User: The target is Ribonuclease P protein component 2, from the DPANN group.

Target sequence: MKKLIPSLRERKRYIAFEIDSEHAFDKSNVIKAVDTSCRNFLGEYGYGKAGVMLVDNAVSSNGKRGVVRVNSKYADLVKVSLMMIKEINNNKVALRNVKTSGMLGKVKVNG

Starting minibinder: QDEEDEDEEERLIAEFEELLKRFKEFSESASPGSFNSPEAQRVLEEFVRLFGDFKEEVRDRGNPEIADELEDEFDDALQDFAHRVLQ

Structure prediction before any mutation:
Amino acid sequence: MKKLIPSLRERKRYIAFEIDSEHAFDKSNVIKAVDTSCRNFLGEYGYGKAGVMLVDNAVSSNGKRGVVRVNSKYADLVKVSLMMIKEINNNKVALRNVKTSGMLGKVKVNG
Amino acid sequence: QDEEDEDEEERLIAEFEELLKRFKEFSESASPGSFNSPEAQRVLEEFVRLFGDFKEEVRDRGNPEIADELEDEFDDALQDFAHRVLQ
């Protein structure tokens, strides 16, 4: 029974999300909203372990799509954190998970 | 090929579906806005942990296609949960 297998270390998942809103948003505002919600929901310990990183060049120009990279063990909790975002810049929003994959390329190409 | 691999695959799918059924029952018992209770959050985190452990077990057995299917099914249930309780 192996308890230390290299493949059990920090696997990554990429979560593509969409923002449903009448408004467009700057990338920096999307980053801040995602970071704030993840910290609020996960707490500082969970946030540190989740390894949340918004993928810089995967946010659409209108700010209504993005991809976040997370440690795989926390991907489902981060999905909930995203869906808890109710507003960005005082504008009502709803976020939803579009697709999750271990490969960035499979989530950046939104068909 | 080994019949044990096919039986194990069927067992894993059955175990996942039972866990998913229990999560859906939890989700359906939740009221709109009830998610802000510490108890509801603990229950959600336990389900996420159990599903995570299960997905890792499937990946460790070398069947990534099944693991991806399980992730997709849980994603659907998780989105339904969010619609019910985060509205």

Advisor: All structures and outcomes here come from comparing computed models, not from measurement.

User: Will the first step, L44I in the binder, let it engage the target more strongly?

Advisor: No, the prediction is less strongly. Leu44, on the binder's third helix, rests against target Val80, while isoleucine finds no lasting contact. Both are hydrophobic, so the difference is probably shape: isoleucine branches closer to the backbone.

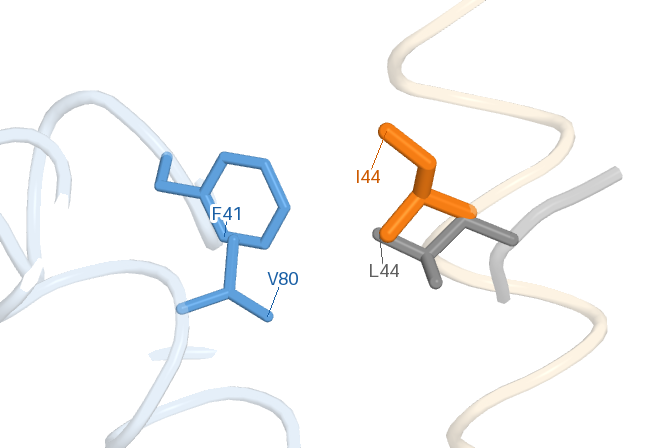
L44I near target Phe41 and Val80, with the old side chain gray, the new one orange and target residues blue. Only one of the repeated predictions is pictured each time, with dashes for its possible hydrogen bonds; the description keeps to bonds found in a majority of the models.

User: I need a binder at least as good as the current lead. Does Q79L clear that bar?

Advisor: Yes, it is predicted to match it. On the fourth helix, binder Gln79 hydrogen-bonds to the backbone of target Asn97, whereas leucine leans on target Met83. Binder Asp75 picks up a hydrogen bond to Asn97, and binder Leu78 leaves target Val80. These exchanges seem to cancel, and the starting design stays.

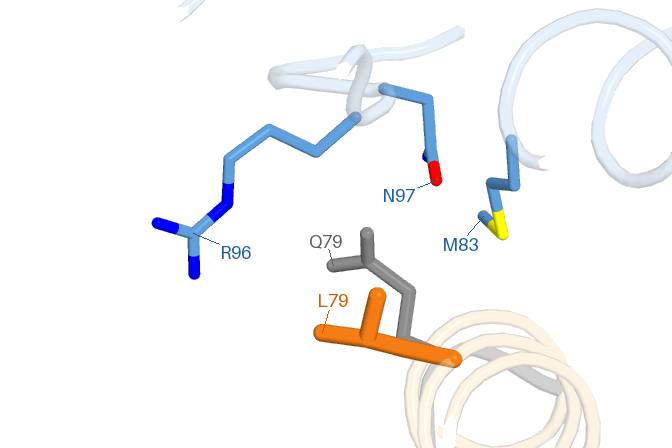
Q79L with target Met83, Arg96 and Asn97.

User: Summarise what A82F does to binding.

Advisor: Predicted binding is greatly enhanced. Ala82, on the binder's fourth helix, reaches only target Met83, but phenylalanine spans Val80, Met83 and Met84. The ring plausibly covers a hydrophobic patch too broad for a methyl group. Binder Glu45, Val48 and Arg49 also gain contacts with target Phe41, Val80 and Leu77, respectively. This variant becomes the current lead.

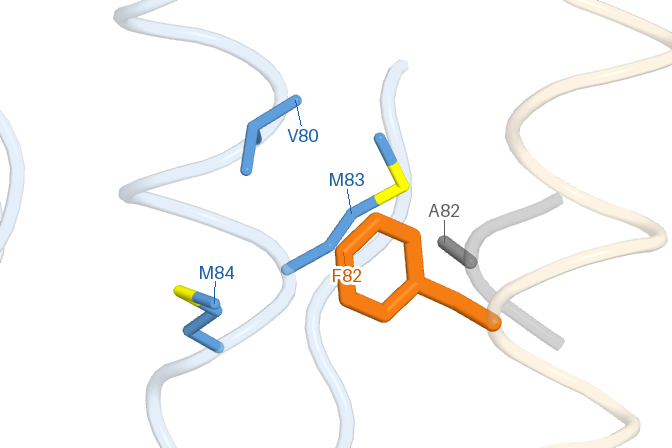
A82F with target Val80, Met83 and Met84.

User: Is the variant with E45R and R49G worse at binding than the current lead?

Advisor: No, it is modelled as equivalent. Binder Arg45 still lies against target Phe41 and adds a hydrogen bond to its backbone, and binder Leu44 now meets Phe41 too. Binder Gly49, lacking a side chain, only grazes target Leu77. Gains may offset the loss, and neither substitution is kept.

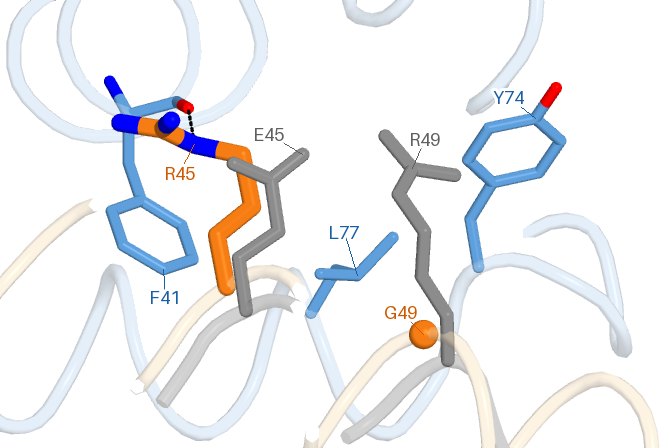
E45R and R49G with target Phe41, Tyr74 and Leu77.

User: Would skipping E56D with D60Q mean missing a better binder?

Advisor: No, predicted binding declines sharply. On the third helix, binder Glu56 and Asp60 both form salt bridges with target Arg11, and Glu56 also contacts target Ser72 and Lys73. The shorter aspartate scarcely reaches Arg11, and the neutral glutamine has no stable partner. The three third-helix contacts that arrived with A82F disappear too. Reach and charge may both matter, but this step cannot separate them.

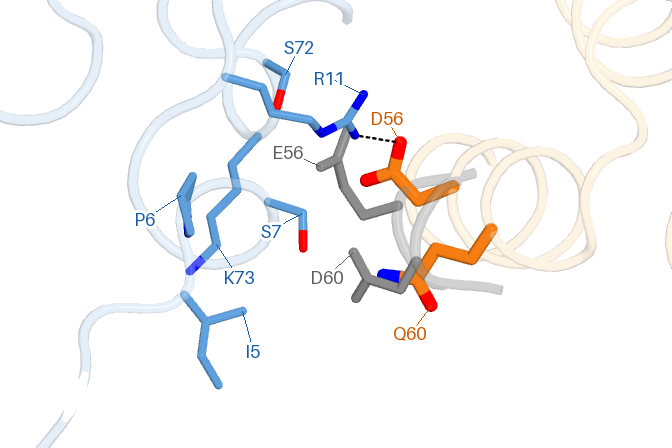
E56D and D60Q with target residues including Arg11, Ser72 and Lys73.

User: Will V85M let the binder engage the target more strongly?

Advisor: No, about as strongly in the models. Neither valine nor methionine at this fourth-helix position keeps a contact with the target, so the longer chain apparently adds nothing. The binder retains Val85.

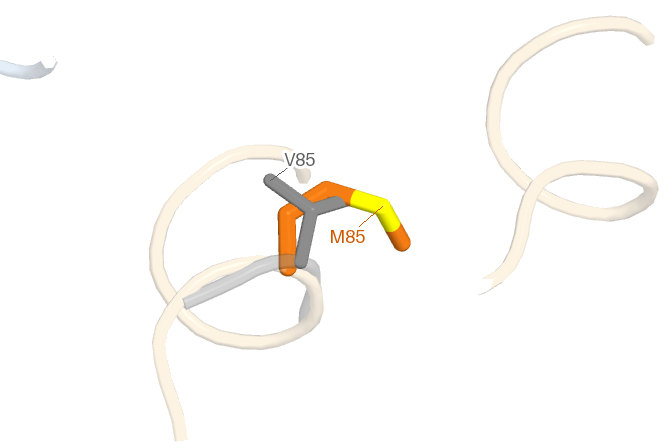
V85M, with no target residue close enough to draw.

User: Does L78V at least match the current lead?

Advisor: No, it is predicted to fall far short. Binder Leu78, on the fourth helix, touches target Val80 and Met83, while valine reaches only Met83. Farther away, binder Glu56 loses its packing against target Ser72 and Lys73, as does binder Arg59 against target Arg11. Shortening this side chain may alter how the whole binder sits.

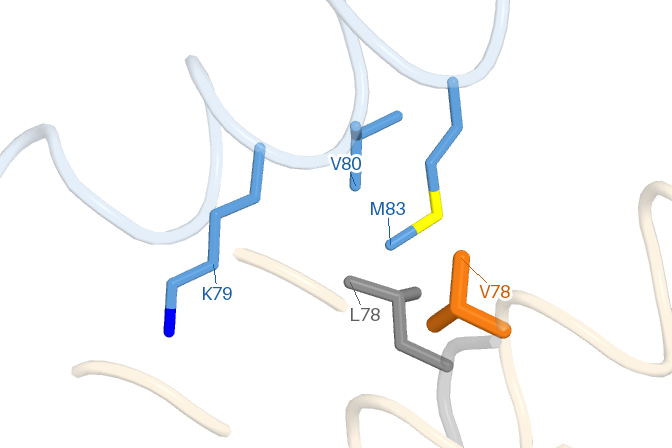
L78V with target Lys79, Val80 and Met83.

User: What is the binding consequence of D7K?

Advisor: Predicted binding is unaltered. Position 7 lies on the binder's first helix, where neither residue holds on to the target, which likely explains why reversing the charge matters so little. The substitution is not carried forward.

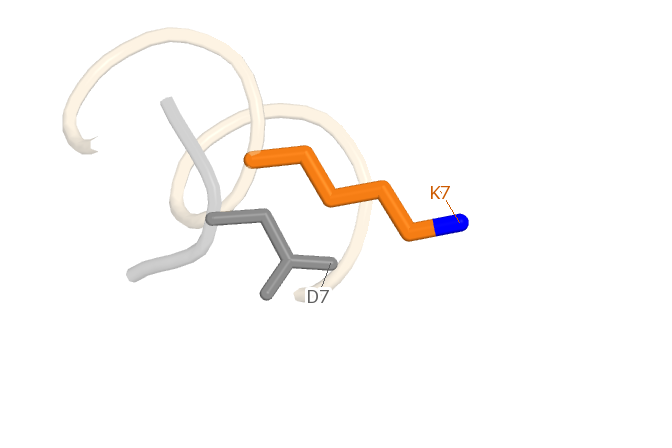
D7K, with no target residue near enough to show.

User: Does combining F74N and Q79Y make a worse binder than the current lead?

Advisor: Yes, a far worse one by prediction. Binder Phe74, on the fourth helix, lies against target Asp76, which the smaller asparagine hardly touches. Binder Tyr79 merely trades faint contacts with target Arg96 and Asn97 for one with Met83. The third-helix contacts gained with A82F also go. Losing the Phe74 ring is a plausible cause, though neither substitution is tested alone.

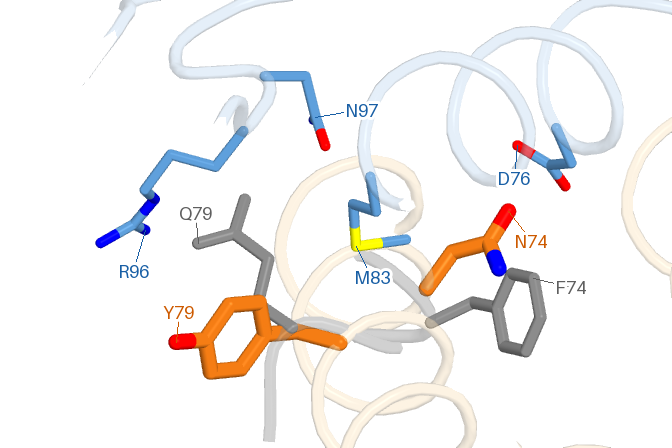
F74N and Q79Y with target Asp76, Met83, Arg96 and Asn97.

User: If I leave out F82Y with L86Q, do I miss a better binder?

Advisor: No, computed binding drops steeply. Binder Tyr82 keeps target Met83 and Met84 but loses Val80. Binder Gln86, like the leucine before it, only brushes target Met83 and Lys86. Tyrosine's hydroxyl may suit the hydrophobic patch poorly, but the glutamine could also contribute.

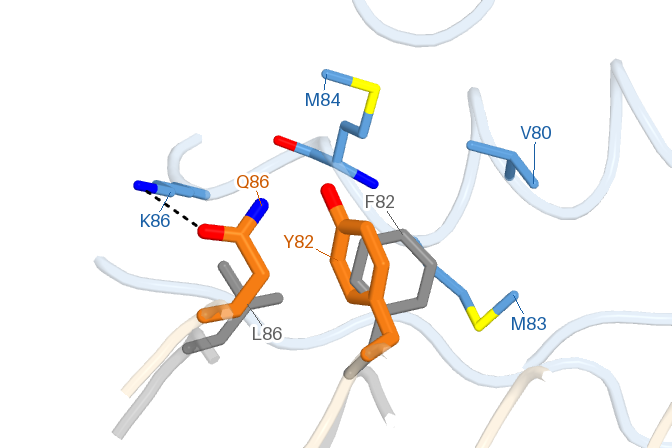
F82Y and L86Q with target Val80, Met83, Met84 and Lys86.

User: Will L78D make the binder hold the target more strongly?

Advisor: No, much less strongly, according to the prediction. Aspartate gives up both of leucine's partners, target Val80 and Met83, and binder Phe35 and Phe82 come away from target Met84. New contacts from binder Gln79 and His83 do not compensate. As with valine, a short side chain seems to leave the patch uncovered, and a charge is probably costly to bury there.

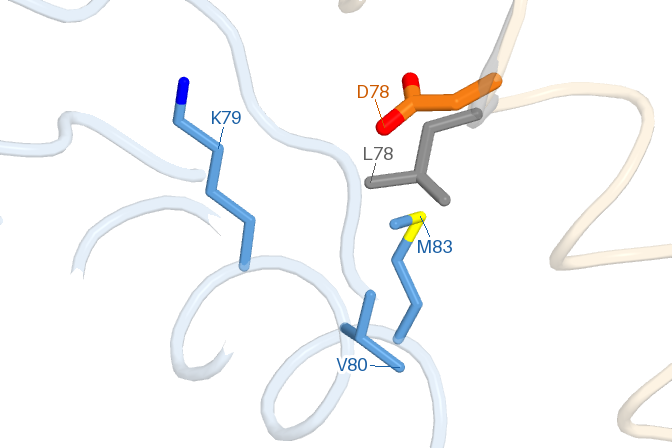
L78D with target Lys79, Val80 and Met83.

User: Does D60E meet the bar set by the current lead?

Advisor: No, its predicted binding falls short. Glutamate preserves the charge of binder Asp60 yet loses the salt bridge to target Arg11. Binder Glu56 and Arg59 lose packing nearby, although binder Gln79 gains target Met83. This suggests that the site depends on side-chain length as well as charge.

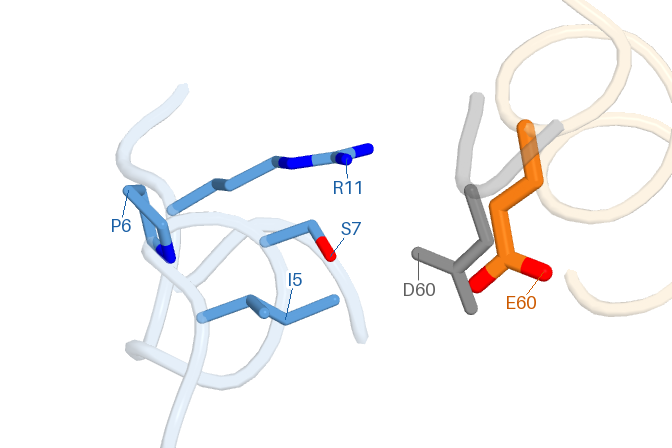
D60E with target Ile5, Pro6, Ser7 and Arg11.

User: Sum up the effect of R59E on binding.

Advisor: Modelled binding is greatly reduced. Binder Arg59 rests on target Arg11 despite the like charges of Arg11 and Arg13. Glutamate forms salt bridges with both, so the local contacts do not explain the result. The binder does shift and lose the third-helix contacts gained with A82F, which may outweigh its new ones.

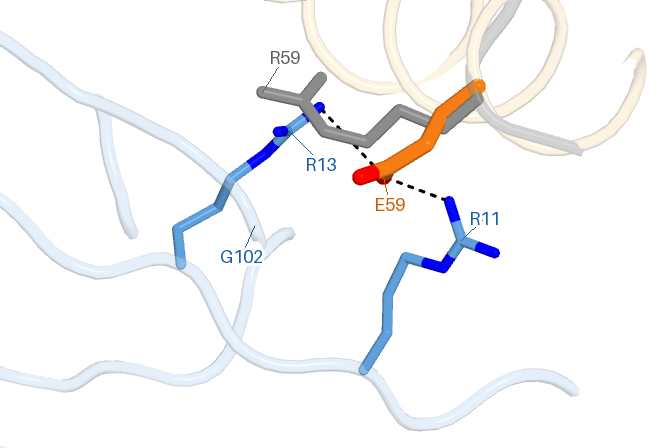
R59E with target Arg11, Arg13 and Gly102, the old binder laid onto the new pose.

User: Is the variant carrying V48W and D75L worse than the current lead?

Advisor: Yes, it is predicted to be far worse. In the current lead, binder Val48 nestles against target Asp76, Leu77 and Val80, and binder Asp75 forms a salt bridge with target Lys79. The variant cannot be placed reliably, so its contacts are unknown. Tryptophan may be too bulky, and leucine cannot form that bridge, but either explanation is an inference.

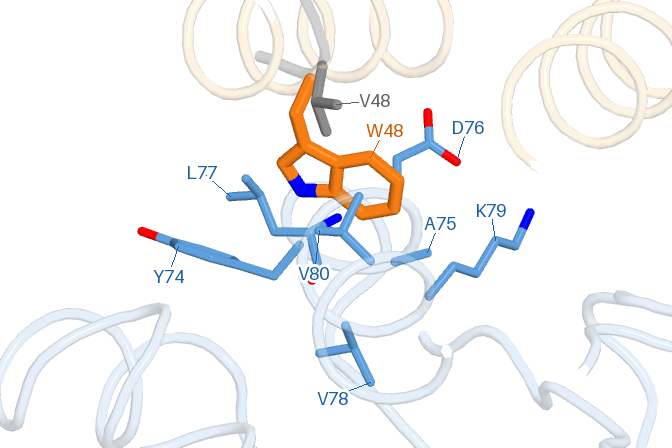
V48W with target residues Tyr74 through Val80, the variant laid onto the earlier design's pose.

User: Would passing over G52R cost me a better binder?

Advisor: No, binding is expected to decline greatly. Binder Gly52, on the third helix, just skims target Asp76. Arginine lies along target Lys73 and hydrogen-bonds to its backbone, and the fourth helix gains some packing, but the third-helix contacts from A82F vanish again. Making room for a large side chain may displace that helix.

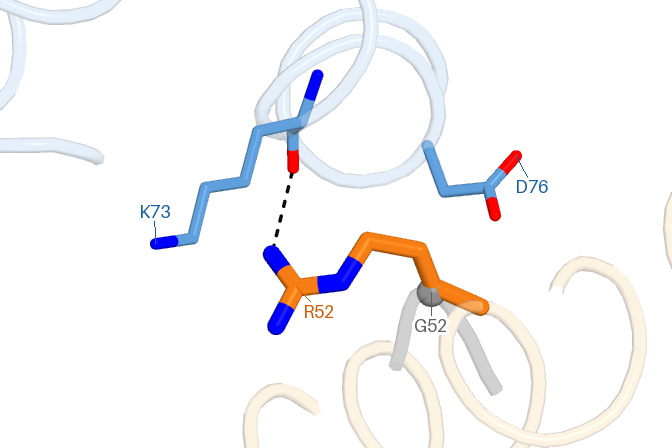
G52R with target Lys73 and Asp76.

User: Will E56T together with L78Y give stronger engagement?

Advisor: No, the predicted engagement is weaker. Binder Tyr78 keeps target Val80 and Met83 and adds a hydrogen bond to Asp76, but binder Thr56 loses glutamate's links to target Arg11, Ser72 and Lys73. Among other shifts, binder Asp68 loses its salt bridge to target Arg13, and binder Phe74 leaves target Asp76. Either substitution could be responsible.

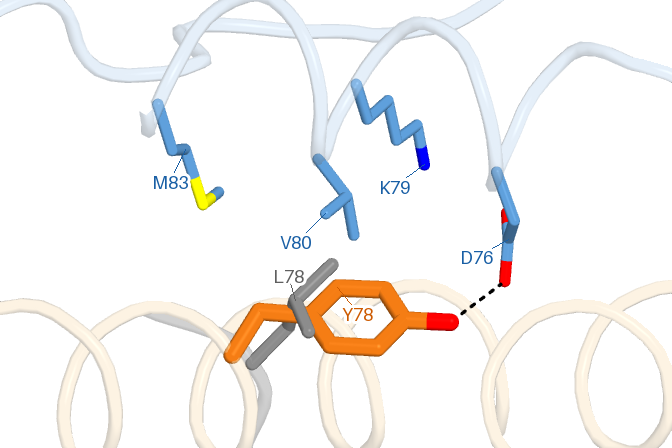
L78Y with target Asp76, Lys79, Val80 and Met83.

User: Is R49F at least as good as the current lead?

Advisor: No, it falls far short in the models. Binder Arg49 lies against target Leu77, while phenylalanine finds no steady partner. Binder Glu45 and Val48 also lose target Phe41 and Val80. Since glycine is tolerated here alongside E45R, the trouble may be the rigid ring more than the missing arginine.

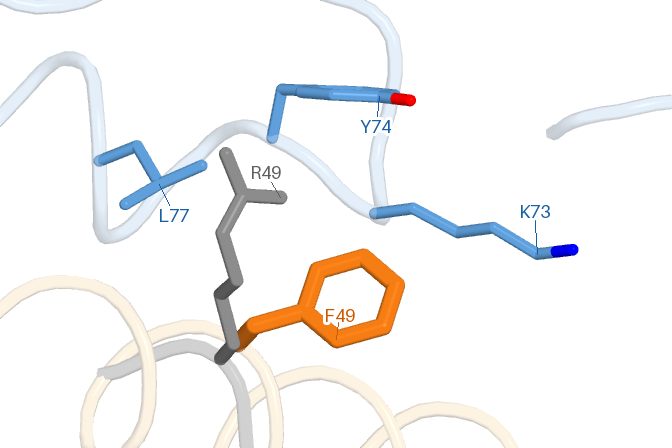
R49F with target Lys73, Tyr74 and Leu77.

User: What do P64D and L86H together mean for binding?

Advisor: Predicted binding is enhanced. Near the end of the fourth helix, binder Leu86 only brushes the target, whereas histidine hydrogen-bonds to the backbone of target Met83 and rests against target Lys86. Its ring offers both a flat surface and a polar nitrogen. Binder position 64 makes no stable contact before or after, so histidine is the likelier contributor, though no step isolates it. Both substitutions enter the current lead.

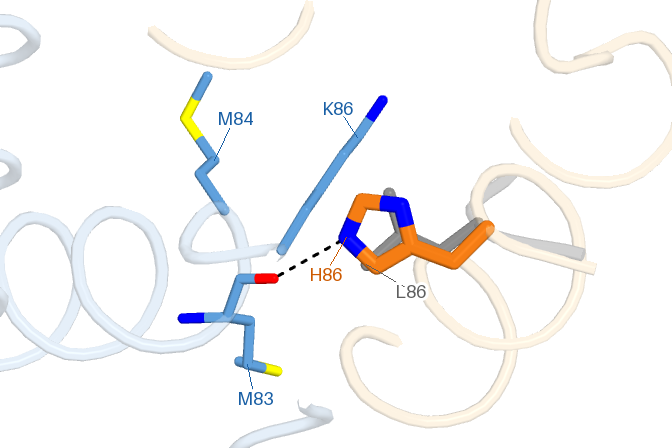
L86H with target Met83, Met84 and Lys86.

User: Which design is best overall?

Advisor: The one carrying A82F, P64D and L86H, which is predicted to bind far better than the start and has a confidently modelled interface.

Final sequence: QDEEDEDEEERLIAEFEELLKRFKEFSESASPGSFNSPEAQRVLEEFVRLFGDFKEEVRDRGNDEIADELEDEFDDALQDFFHRVHQ

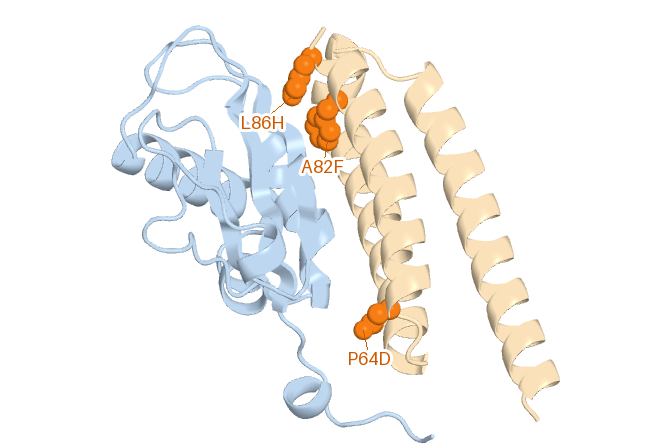
The final complex, with the target pale blue, the binder pale orange and the side chains changed from the start as orange spheres.

User: What does this target want from a binder?

Advisor: The predictions favor hydrophobic cover over target Val80, Met83 and Met84, supplied by binder Leu78 and Phe82, with phenylalanine the clearest single gain. Alongside, binder Glu45, Val48 and Arg49 meet target Phe41, Val80 and Leu77, contacts that many weaker variants lose. At the edge, binder His86 appears useful for reaching the target's backbone.

They also favor acids of suitable length facing the target's basic residues: binder Glu56 and Asp60 at target Arg11, binder Asp68 and Glu71 at target Arg13, and binder Glu71 and Asp75 at target Lys79. Target Asp76 is met by the binder's positive Lys55 and aromatic Phe74.

On the binder, the models argue against shortening or charging Leu78, swapping Leu44 for isoleucine, lengthening Asp60, and placing phenylalanine at 49 or arginine at 52. They also prefer Arg59 to a seemingly complementary glutamate, suggesting that a new salt bridge is worth little if the surrounding packing is lost.